# Designing an antibody Fv against neogenin

The target is an Ig-like C2-type domain of mouse neogenin: PEEIVDLVFLMRPSSMMKVTGQSAVLPCVVSGLPAPVVRWMKNEEVLDTESSGRLVLLAGGCLEISDVTEDDAGTYFCIADNGNKTVEAQAELT

The starting binder is an antibody Fv: VH: QVKLVESGGGVVQPGRSLRLSCEASGFKLKDYDIHWVRQAPGKGLEWVAVILYIEGLKYYADSVKGRFTISRDNSKNTVFMQMDSLRAEDTAVYYCHRSFGVRSVRFNYWGQGTLVTVSS VL: DIQMTQSPSTLSASVGDRVTITCRASQSIEDELAWYQQKAGKAPKLLIYKADNLKSGVPSRFSGSGSETDFTLTISSLQPDDVATYYCQQNYTLPLTFGQGTKVEIK

In silico complex, binder last:
């Protein structure tokens, strides 16, 4: 029989303040079965992690932002979804 | 500007087929789940189906399962719903809407709907 | 399937009145409840998500409350622009289900 385990955050993103040029890592680590897929949004827009070298989606769902600029400030929203259940969290980067 | 436009509605006899289209602009459809919700004239809203951004995952309401098929063509930025073996009770305005998360509502945008009428 | 029951089906009130619409789920849905406004000939518009969070751009006279099975949408001072049909929707599990709607009219 298929095993189903509720989605539970192991690590949530926390709001943080960064200075220009630093790196920021926003964790979004979720356990559960079926294994969830994590996606990120900034200010209600899906982040493009494929074409920017500064925005990297790390294994496990964490978002890394290198060389932070003033334009990176905003509300970051992650969602973990396995087709059955969904969990979500958000944090501010200032 | 996020926009969804449904098309393909019309008047058909029971037992016949129609294919609805939901064309997106202002965002990449591949990043979102797309739902169909219908509303019979003068009645409430009924969820019909969803195709997830996760490849291969689709869910249907029991009332349409086996008769309706949802599909996605990311190159056309369009979701289709093939409706076979149509019945009078399928008469409705059909809306598509996007979601970010299969059950999330927060970032949804809805189209204006397309009318399907099934009558003899 | 989770059934959503709205009350009342039709509501008539005067401009300025406080209006309350209730929605009951057939089982606990935690806080996964949305409220929509639908005006004639238009698609539904999200007002409230997660039971009590006001969607950006929605007038502050709208508010939501409740959890588990019993939920309420309140319009603190009814305006002519609020004439519409209102639906609750659970988004706790598939199939997503809606209440039957509440038609709000001005006397």
């Amino acid at each position: 029989p298929e095993e189903i385990v509720d989605l539970v955050f192991l690590m949530r993103p926390s709001s943080m303040m960064k200075v220009t040029g630093q790196s920021a890592v926003l964790p979004c680590v979720v356990s559960g079965l079926p294994a969830p897929v994590v996606r990120w949004m900034k200010n209600e827009e899906v982040l493009d992690t494929e074409s920017s070298g500064r925005l990297v989606l790390l294994a496990g769902g964490c978002l890394e932002i290198s060389d932070v600029t003033e334009d990176d400030a905003g509300t970051y929203f992650c969602i973990a979804d396995n087709g059955n259940k969904t969990v979500e969290a958000q944090a501010e980067l200032t | 500007q996020v926009k969804l436009v449904e098309s393909g509605g019309g008047v058909v006899q029971p037992g016949r087929s129609l294919r609805l289209s939901c064309e997106a602009s202002g965002f990449k459809l591949k990043d979102y789940d797309i739902h169909w919700v219908r509303q019979a004239p003068g009645k409430g809203l009924e969820w019909v189906a969803v195709i997830l951004y996760i490849e291969g995952l689709k869910y249907y309401a029991d009332s349409v399962k086996g008769r309706f098929t949802i599909s996605r063509d990311n190159s056309k930025n369009t979701v289709f719903m093939q409706m076979d073996s149509l019945r009078a009770e399928d008469t409705a305005v059909y809306y598509c809407h996007r979601s970010f998360g299969v059950r999330s509502v927060r970032f949804n945008y809805w189209g204006q709907g397309t009318l399907v009428t099934v009558s003899s | 399937d989770i059934q959503m029951t709205q009350s009342p089906s039709t509501l008539s009130a005067s401009v300025g009145d406080r209006v309350t619409i209730t929605c009951r789920a057939s089982q606990s849905i935690e806080d996964e409840l949305a409220w929509y406004q639908q005006k004639a000939g238009k698609a539904p518009k999200l007002l409230i998500y997660k039971a009590d969070n006001l969607k950006s751009g929605v007038p502050s006279r709208f508010s939501g409350s409740g959890s588990e099975t019993d939920f309420t949408l309140t319009i603190s001072s009814l305006q002519p622009d609020d004439v519409a049909t209102y639906y609750c929707q659970q988004n706790y599990t598939l199939p997503l289900t809606f209440g039957q709607g509440t038609k709000v009219e001005i006397k």

The site spans strands bearing V37, R39, M41, F77, I79, D81, T86 and E88, an acidic loop from E44 to S51, and a polar loop from N82 to K85. Target residues have no prefix, while H: and L: mark the binder's heavy and light chains, each numbered sequentially rather than by an antibody scheme.

None of these binders has been made or tested, so all structures and binding effects are computed. Each variant is built on, and compared with, the baseline: the best design up to that point.

## 1. H:S104L/L:Y92R

With H:S104L/L:Y92R, the binder is predicted to grip the target worse. H:S104 in CDR-H3 originally grazes I79 and E88, and L:Y92 in CDR-L3 grazes K85. The variant cannot be placed reliably, so its contacts are unknown. Leucine may crowd the serine's spot, or arginine may repel K85.

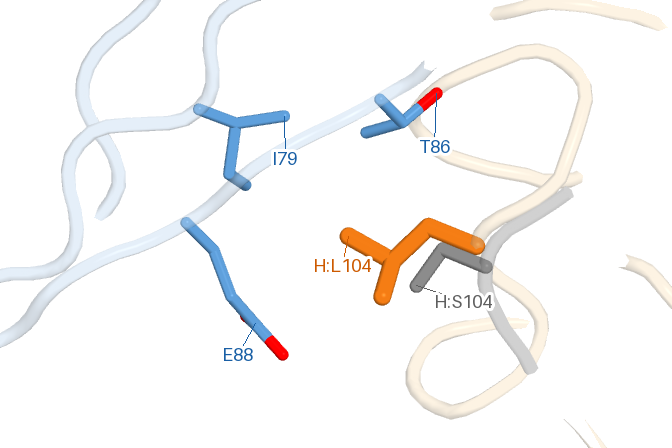
H:S104L near I79, T86 and E88, with the old side chain gray, the new one orange and target residues blue. Dashes in these pictures mark polar contacts in a single prediction; a bond that most other predictions lack is treated as absent in the text.

## 2. H:K30R

Predicted binding with H:K30R improves. The CDR-H1 lysine only brushes E50, and the arginine finds no lasting partner. Elsewhere, H:I54 settles against N82 and H:R103 approaches the like-charged K85. These contacts do not clearly explain the gain. H:K30R enters the baseline.

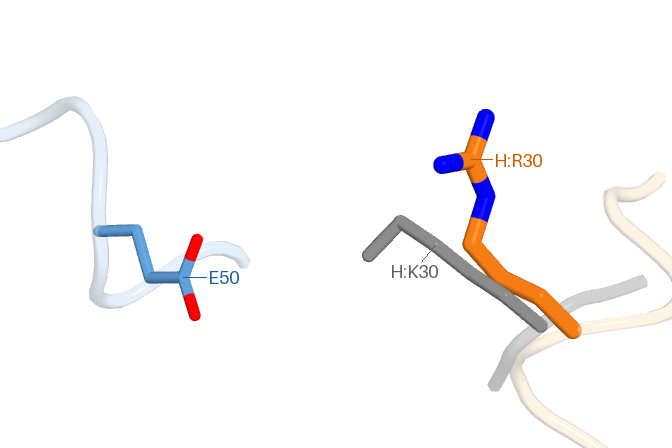
H:K30R beside E50.

## 3. H:S104Y/L:Y92M

Here the binder carries H:S104Y/L:Y92M and is predicted to fall far below the baseline. No dependable model shows what replaces the light contacts with I79, E88 and K85. Methionine is neutral, so repulsion from K85 cannot explain both this and variant 1. Each enlarges H:S104 and removes the L:Y92 ring, and either change could be responsible.

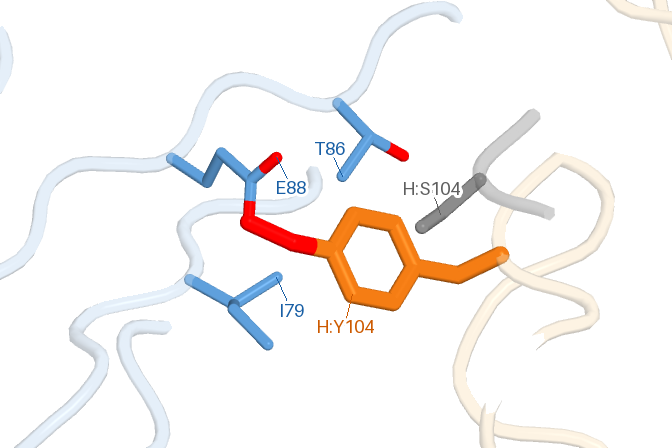
H:S104Y near I79, T86 and E88.

## 4. H:D31L/H:L52R

With H:D31L/H:L52R, the modelled grip is about the same. H:L31 keeps the backbone hydrogen bond to R39 and the contact with V46, and also reaches D48. In CDR-H2, H:R52 trades leucine's contact with G83 for a salt bridge to D81, but sits near the positive R39.

The binder shifts: H:K28 and H:R30 pair with D48, while contacts with M41, N82 and G83 loosen. Gains and losses appear to cancel, and the baseline stands.

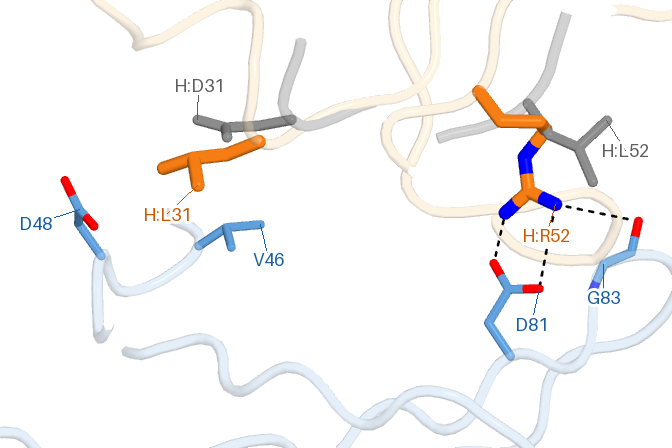
H:D31L/H:L52R with V46, D48, D81 and G83.

## 5. H:L57A/H:Y59F

Computed binding with H:L57A/H:Y59F worsens. In CDR-H2, H:L57 skims N82 and G83, and H:Y59 hydrogen-bonds to the G83 backbone. Alanine is shorter and phenylalanine lacks the hydroxyl, and neither keeps a steady contact. H:L52 and H:I54 also leave this loop. Its general loosening may be the cost, despite a new contact between H:R106 and F77.

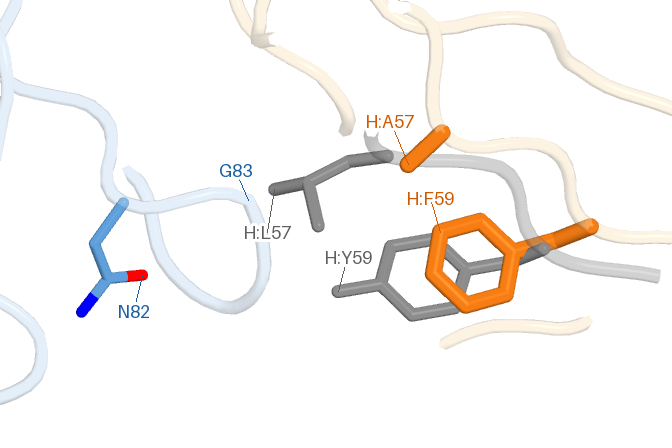
H:L57A/H:Y59F next to N82 and G83.

## 6. H:D33F/H:F100L

This variant carries H:D33F/H:F100L and is expected to bind far less well than the baseline. H:D33 forms a salt bridge with R39, though it lies near the like-charged D81. H:F100 in CDR-H3 covers R39, M41, V46, F77 and I79. The variant's placement is too uncertain to read. Phenylalanine cannot keep the salt bridge, a plausible cause, but the effect of H:F100L cannot be separated out.

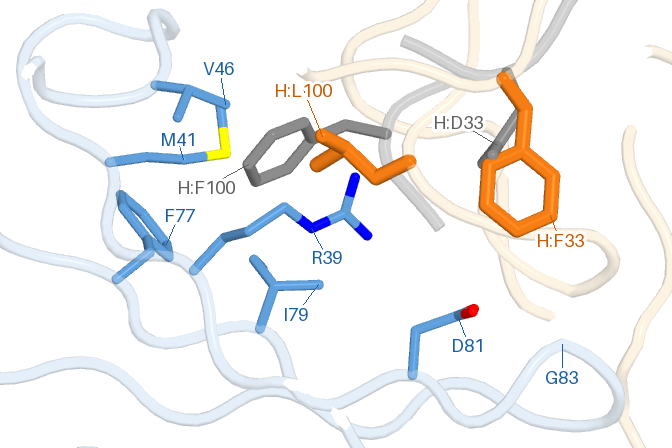
H:D33F/H:F100L among R39, M41, V46, F77, I79 and D81.

## 7. H:V102Q/H:F107M

With H:V102Q/H:F107M, the predicted grip is far worse. H:V102 lies against D81 and G83 and bonds to D81 through its backbone, while the H:F107 ring rests on M41, E44 and F77. No trustworthy complex emerges. Glutamine adds polarity and methionine replaces a flat ring with a flexible chain, so either might unseat CDR-H3.

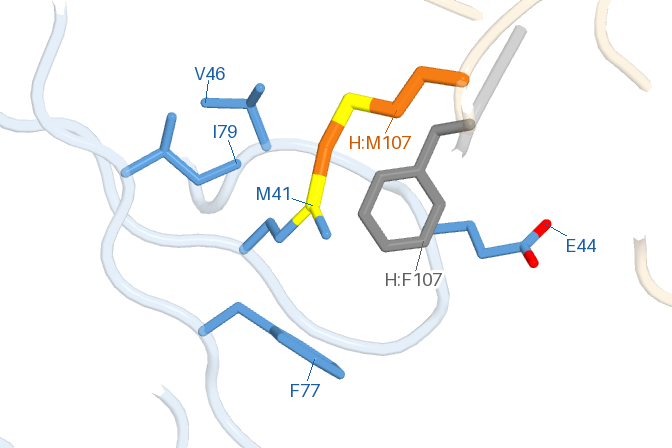
H:F107M by M41, E44 and F77.

## 8. H:F107Y/L:Y92R

Predicted binding with H:F107Y/L:Y92R worsens sharply, and again the binder cannot be positioned with confidence. Tyrosine keeps the ring that meets M41, E44 and F77, but its hydroxyl may fit poorly there. L:Y92R, beside K85, also appears in variant 1 and is equally suspect.

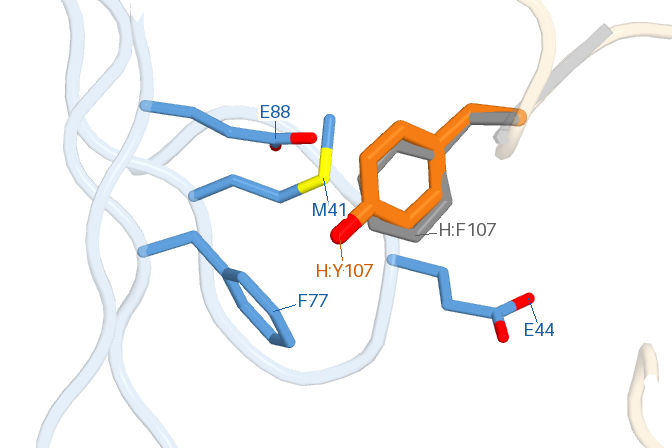
H:F107Y by M41, E44, F77 and E88.

## 9. H:Y32F/H:I54T

Carrying H:Y32F/H:I54T, the binder matches the baseline in predicted binding. H:F32 stays on V46 but leaves M41, and the smaller H:T54 loses isoleucine's contact with N82. H:R103 gains contact with N84, while the H:Y59 bond to G83 disappears. That bond thus seems dispensable, which cautions against blaming it alone for variant 5. Neither mutation is kept.

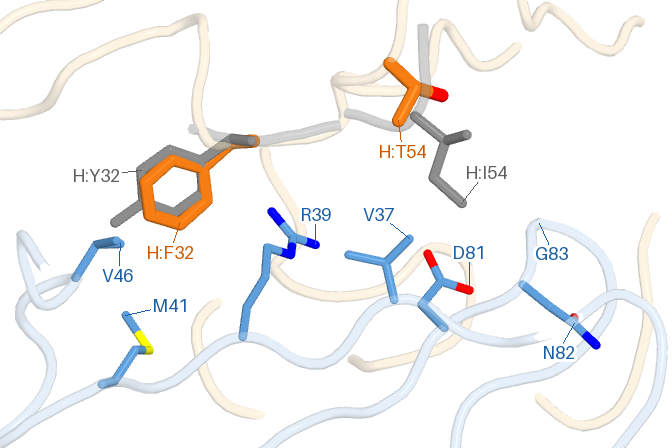
H:Y32F/H:I54T near V37, M41, V46 and N82.

## 10. H:D31L

With H:D31L alone, the computed grip is about the same. The bond to R39 survives because it uses the backbone. Leucine stays on V46, reaches D48 and removes a negative charge beside the acidic loop, which may be why H:K28 and H:R30 now pair with D48. However, H:Y32 leaves M41 and H:R106 loses its hydrogen bond to Q90. New salt bridges need not bring a net gain, and the baseline is unchanged.

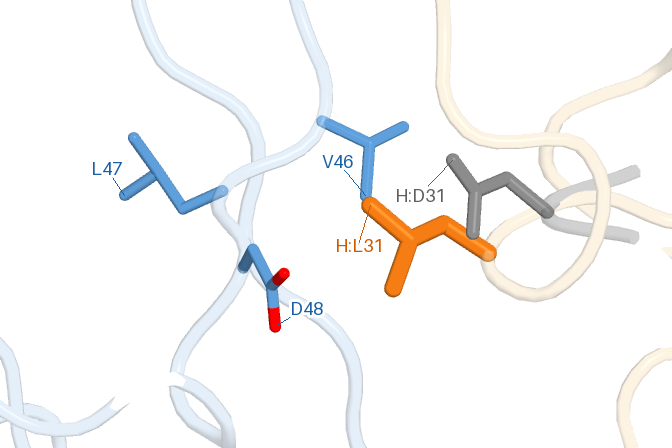
H:D31L alongside V46, L47 and D48.

## 11. H:F100V/H:V102L

Modelled binding with H:F100V/H:V102L improves. H:V100 gives up F77 but still meets R39, M41, V46 and I79. H:L102 lies against G83 and N84, and its backbone bonds to T86 as well as D81. H:Y32 leaves M41 and hydrogen-bonds to E45 and the V46 backbone, while H:K28 pairs with D48.

Shrinking one hydrophobic side chain and lengthening another may let CDR-H3 sit better. The ring at H:100 is apparently not essential, which points toward H:D33F in variant 6 without proving it. Both mutations join the baseline.

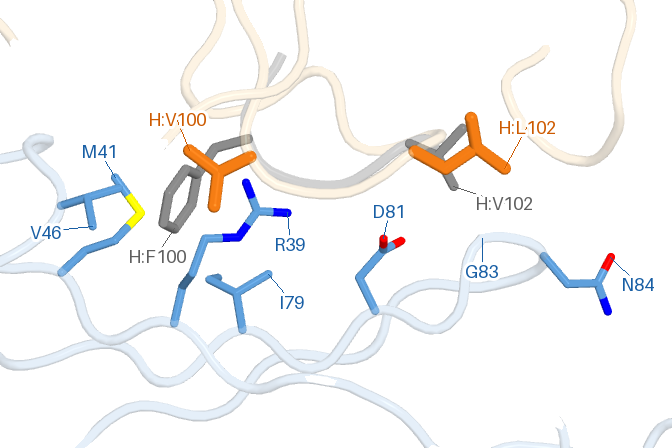
H:F100V/H:V102L among R39, M41, V46, I79, D81, G83 and N84.

## 12. H:D31L/H:R103Q

Here the binder carries H:D31L/H:R103Q and is predicted to outperform the baseline. H:L31 again adds contact with D48, which H:R30 now pairs with, and H:K28 bonds to S51. H:R103 lay against K85 and bonded to the N84 backbone. The neutral H:Q103 stays by K85 and bonds to the T86 backbone instead. Meanwhile H:L102 lets go of D81 and G83.

Removing a positive charge beside K85 plausibly helps. H:D31L alone made no clear difference, but that was on an earlier baseline, so the credit stays with the pair. Both are carried forward.

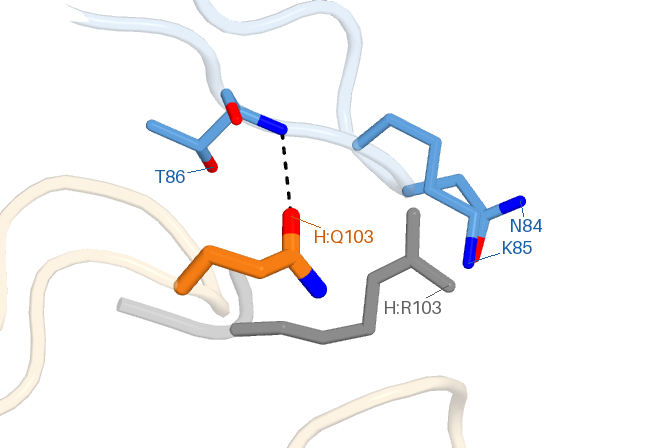
H:R103Q beside N84, K85 and T86.

## 13. H:I54L/H:F107E

With H:I54L/H:F107E, the binder is expected to grip worse. H:L54 keeps V37 but loses D81 and N82. H:E107 leaves F77 and only grazes M41 and E44, and a new salt bridge between L:K55 and E44 does not compensate. Glutamate seems ill suited to a greasy patch edged by an acid, though H:I54L may contribute.

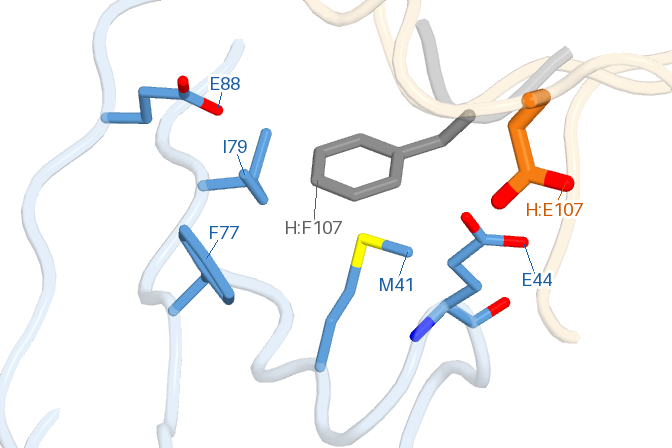
H:F107E near M41, E44 and F77.

## 14. H:L52G/H:Y53P

Predicted binding with H:L52G/H:Y53P worsens. Glycine loses leucine's contact with G83, and proline keeps R39 but not V37, both of which the tyrosine covered. H:I54 also leaves N82, and H:S104 loses a hydrogen bond to E88. Besides removing contact surface, glycine and proline alter backbone preferences and may reshape CDR-H2.

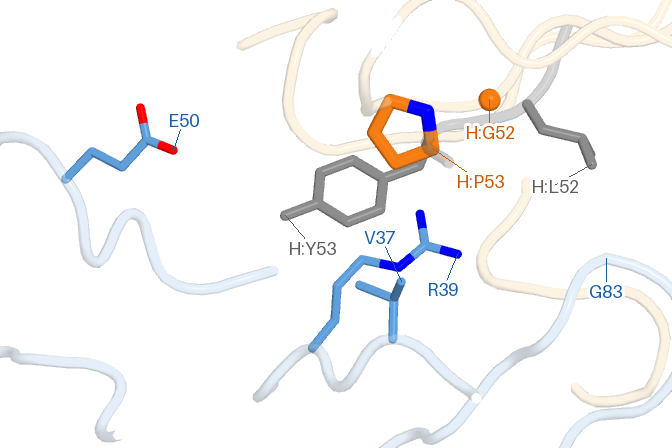
H:L52G/H:Y53P with V37, R39 and G83.

## 15. H:K28R/H:V100D

This binder, carrying H:K28R/H:V100D, is predicted to fall far short of the baseline. H:K28 pairs with D48 and bonds to S51, and H:V100 sits among R39, M41, V46 and I79. The variant yields no reliable complex. Arginine preserves the charge, whereas aspartate brings one into a largely hydrophobic patch, making H:V100D the likelier cause, though it is not tested alone.

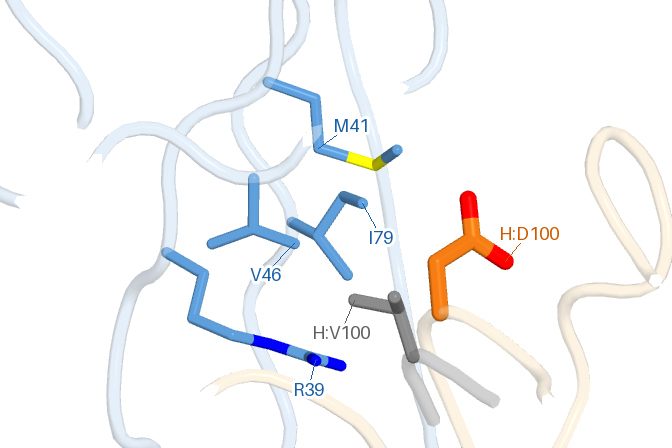
H:V100D among R39, M41, V46 and I79.

## What this target wants

The best design is variant 12, which carries H:K30R/H:D31L/H:F100V/H:V102L/H:R103Q: VH: QVKLVESGGGVVQPGRSLRLSCEASGFKLRLYDIHWVRQAPGKGLEWVAVILYIEGLKYYADSVKGRFTISRDNSKNTVFMQMDSLRAEDTAVYYCHRSVGLQSVRFNYWGQGTLVTVSS VL: DIQMTQSPSTLSASVGDRVTITCRASQSIEDELAWYQQKAGKAPKLLIYKADNLKSGVPSRFSGSGSETDFTLTISSLQPDDVATYYCQQNYTLPLTFGQGTKVEIK

It is predicted to bind far better than the starting Fv, although its modelled interface is only moderately certain.

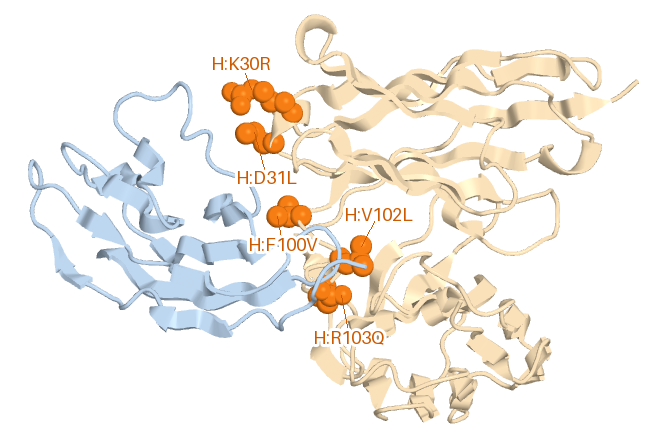
The final complex, with the target pale blue, the binder pale orange and side chains that differ from the start as orange spheres.

The predictions favor a hydrophobic center, with valine at H:100 against M41, V46 and I79, and phenylalanine at H:107 against M41 and F77. Next to it, R39 takes an acidic partner at H:33, a backbone bond from H:31 and an aromatic neighbor at H:53.

Around that center, the favored design complements the target's charges. H:K28 and H:R30 meet D48, with H:R30 also reaching E50, while H:R98 pairs with E45 and H:R106 with E88. Near K85, it uses leucine at H:102 and neutral glutamine at H:103, both bonding to T86. A small H:S104 bonds to E88, and L:Y92 and L:T93 bond to K85 and N84.

The predictions disfavor variants that put acids at H:100 or H:107, remove the H:D33 charge, enlarge H:S104, replace H:F107 or L:Y92, or trim the CDR-H2 side chains at H:52/H:53 or H:57/H:59. All these warnings come from paired mutations, so they mark risky positions without establishing single causes.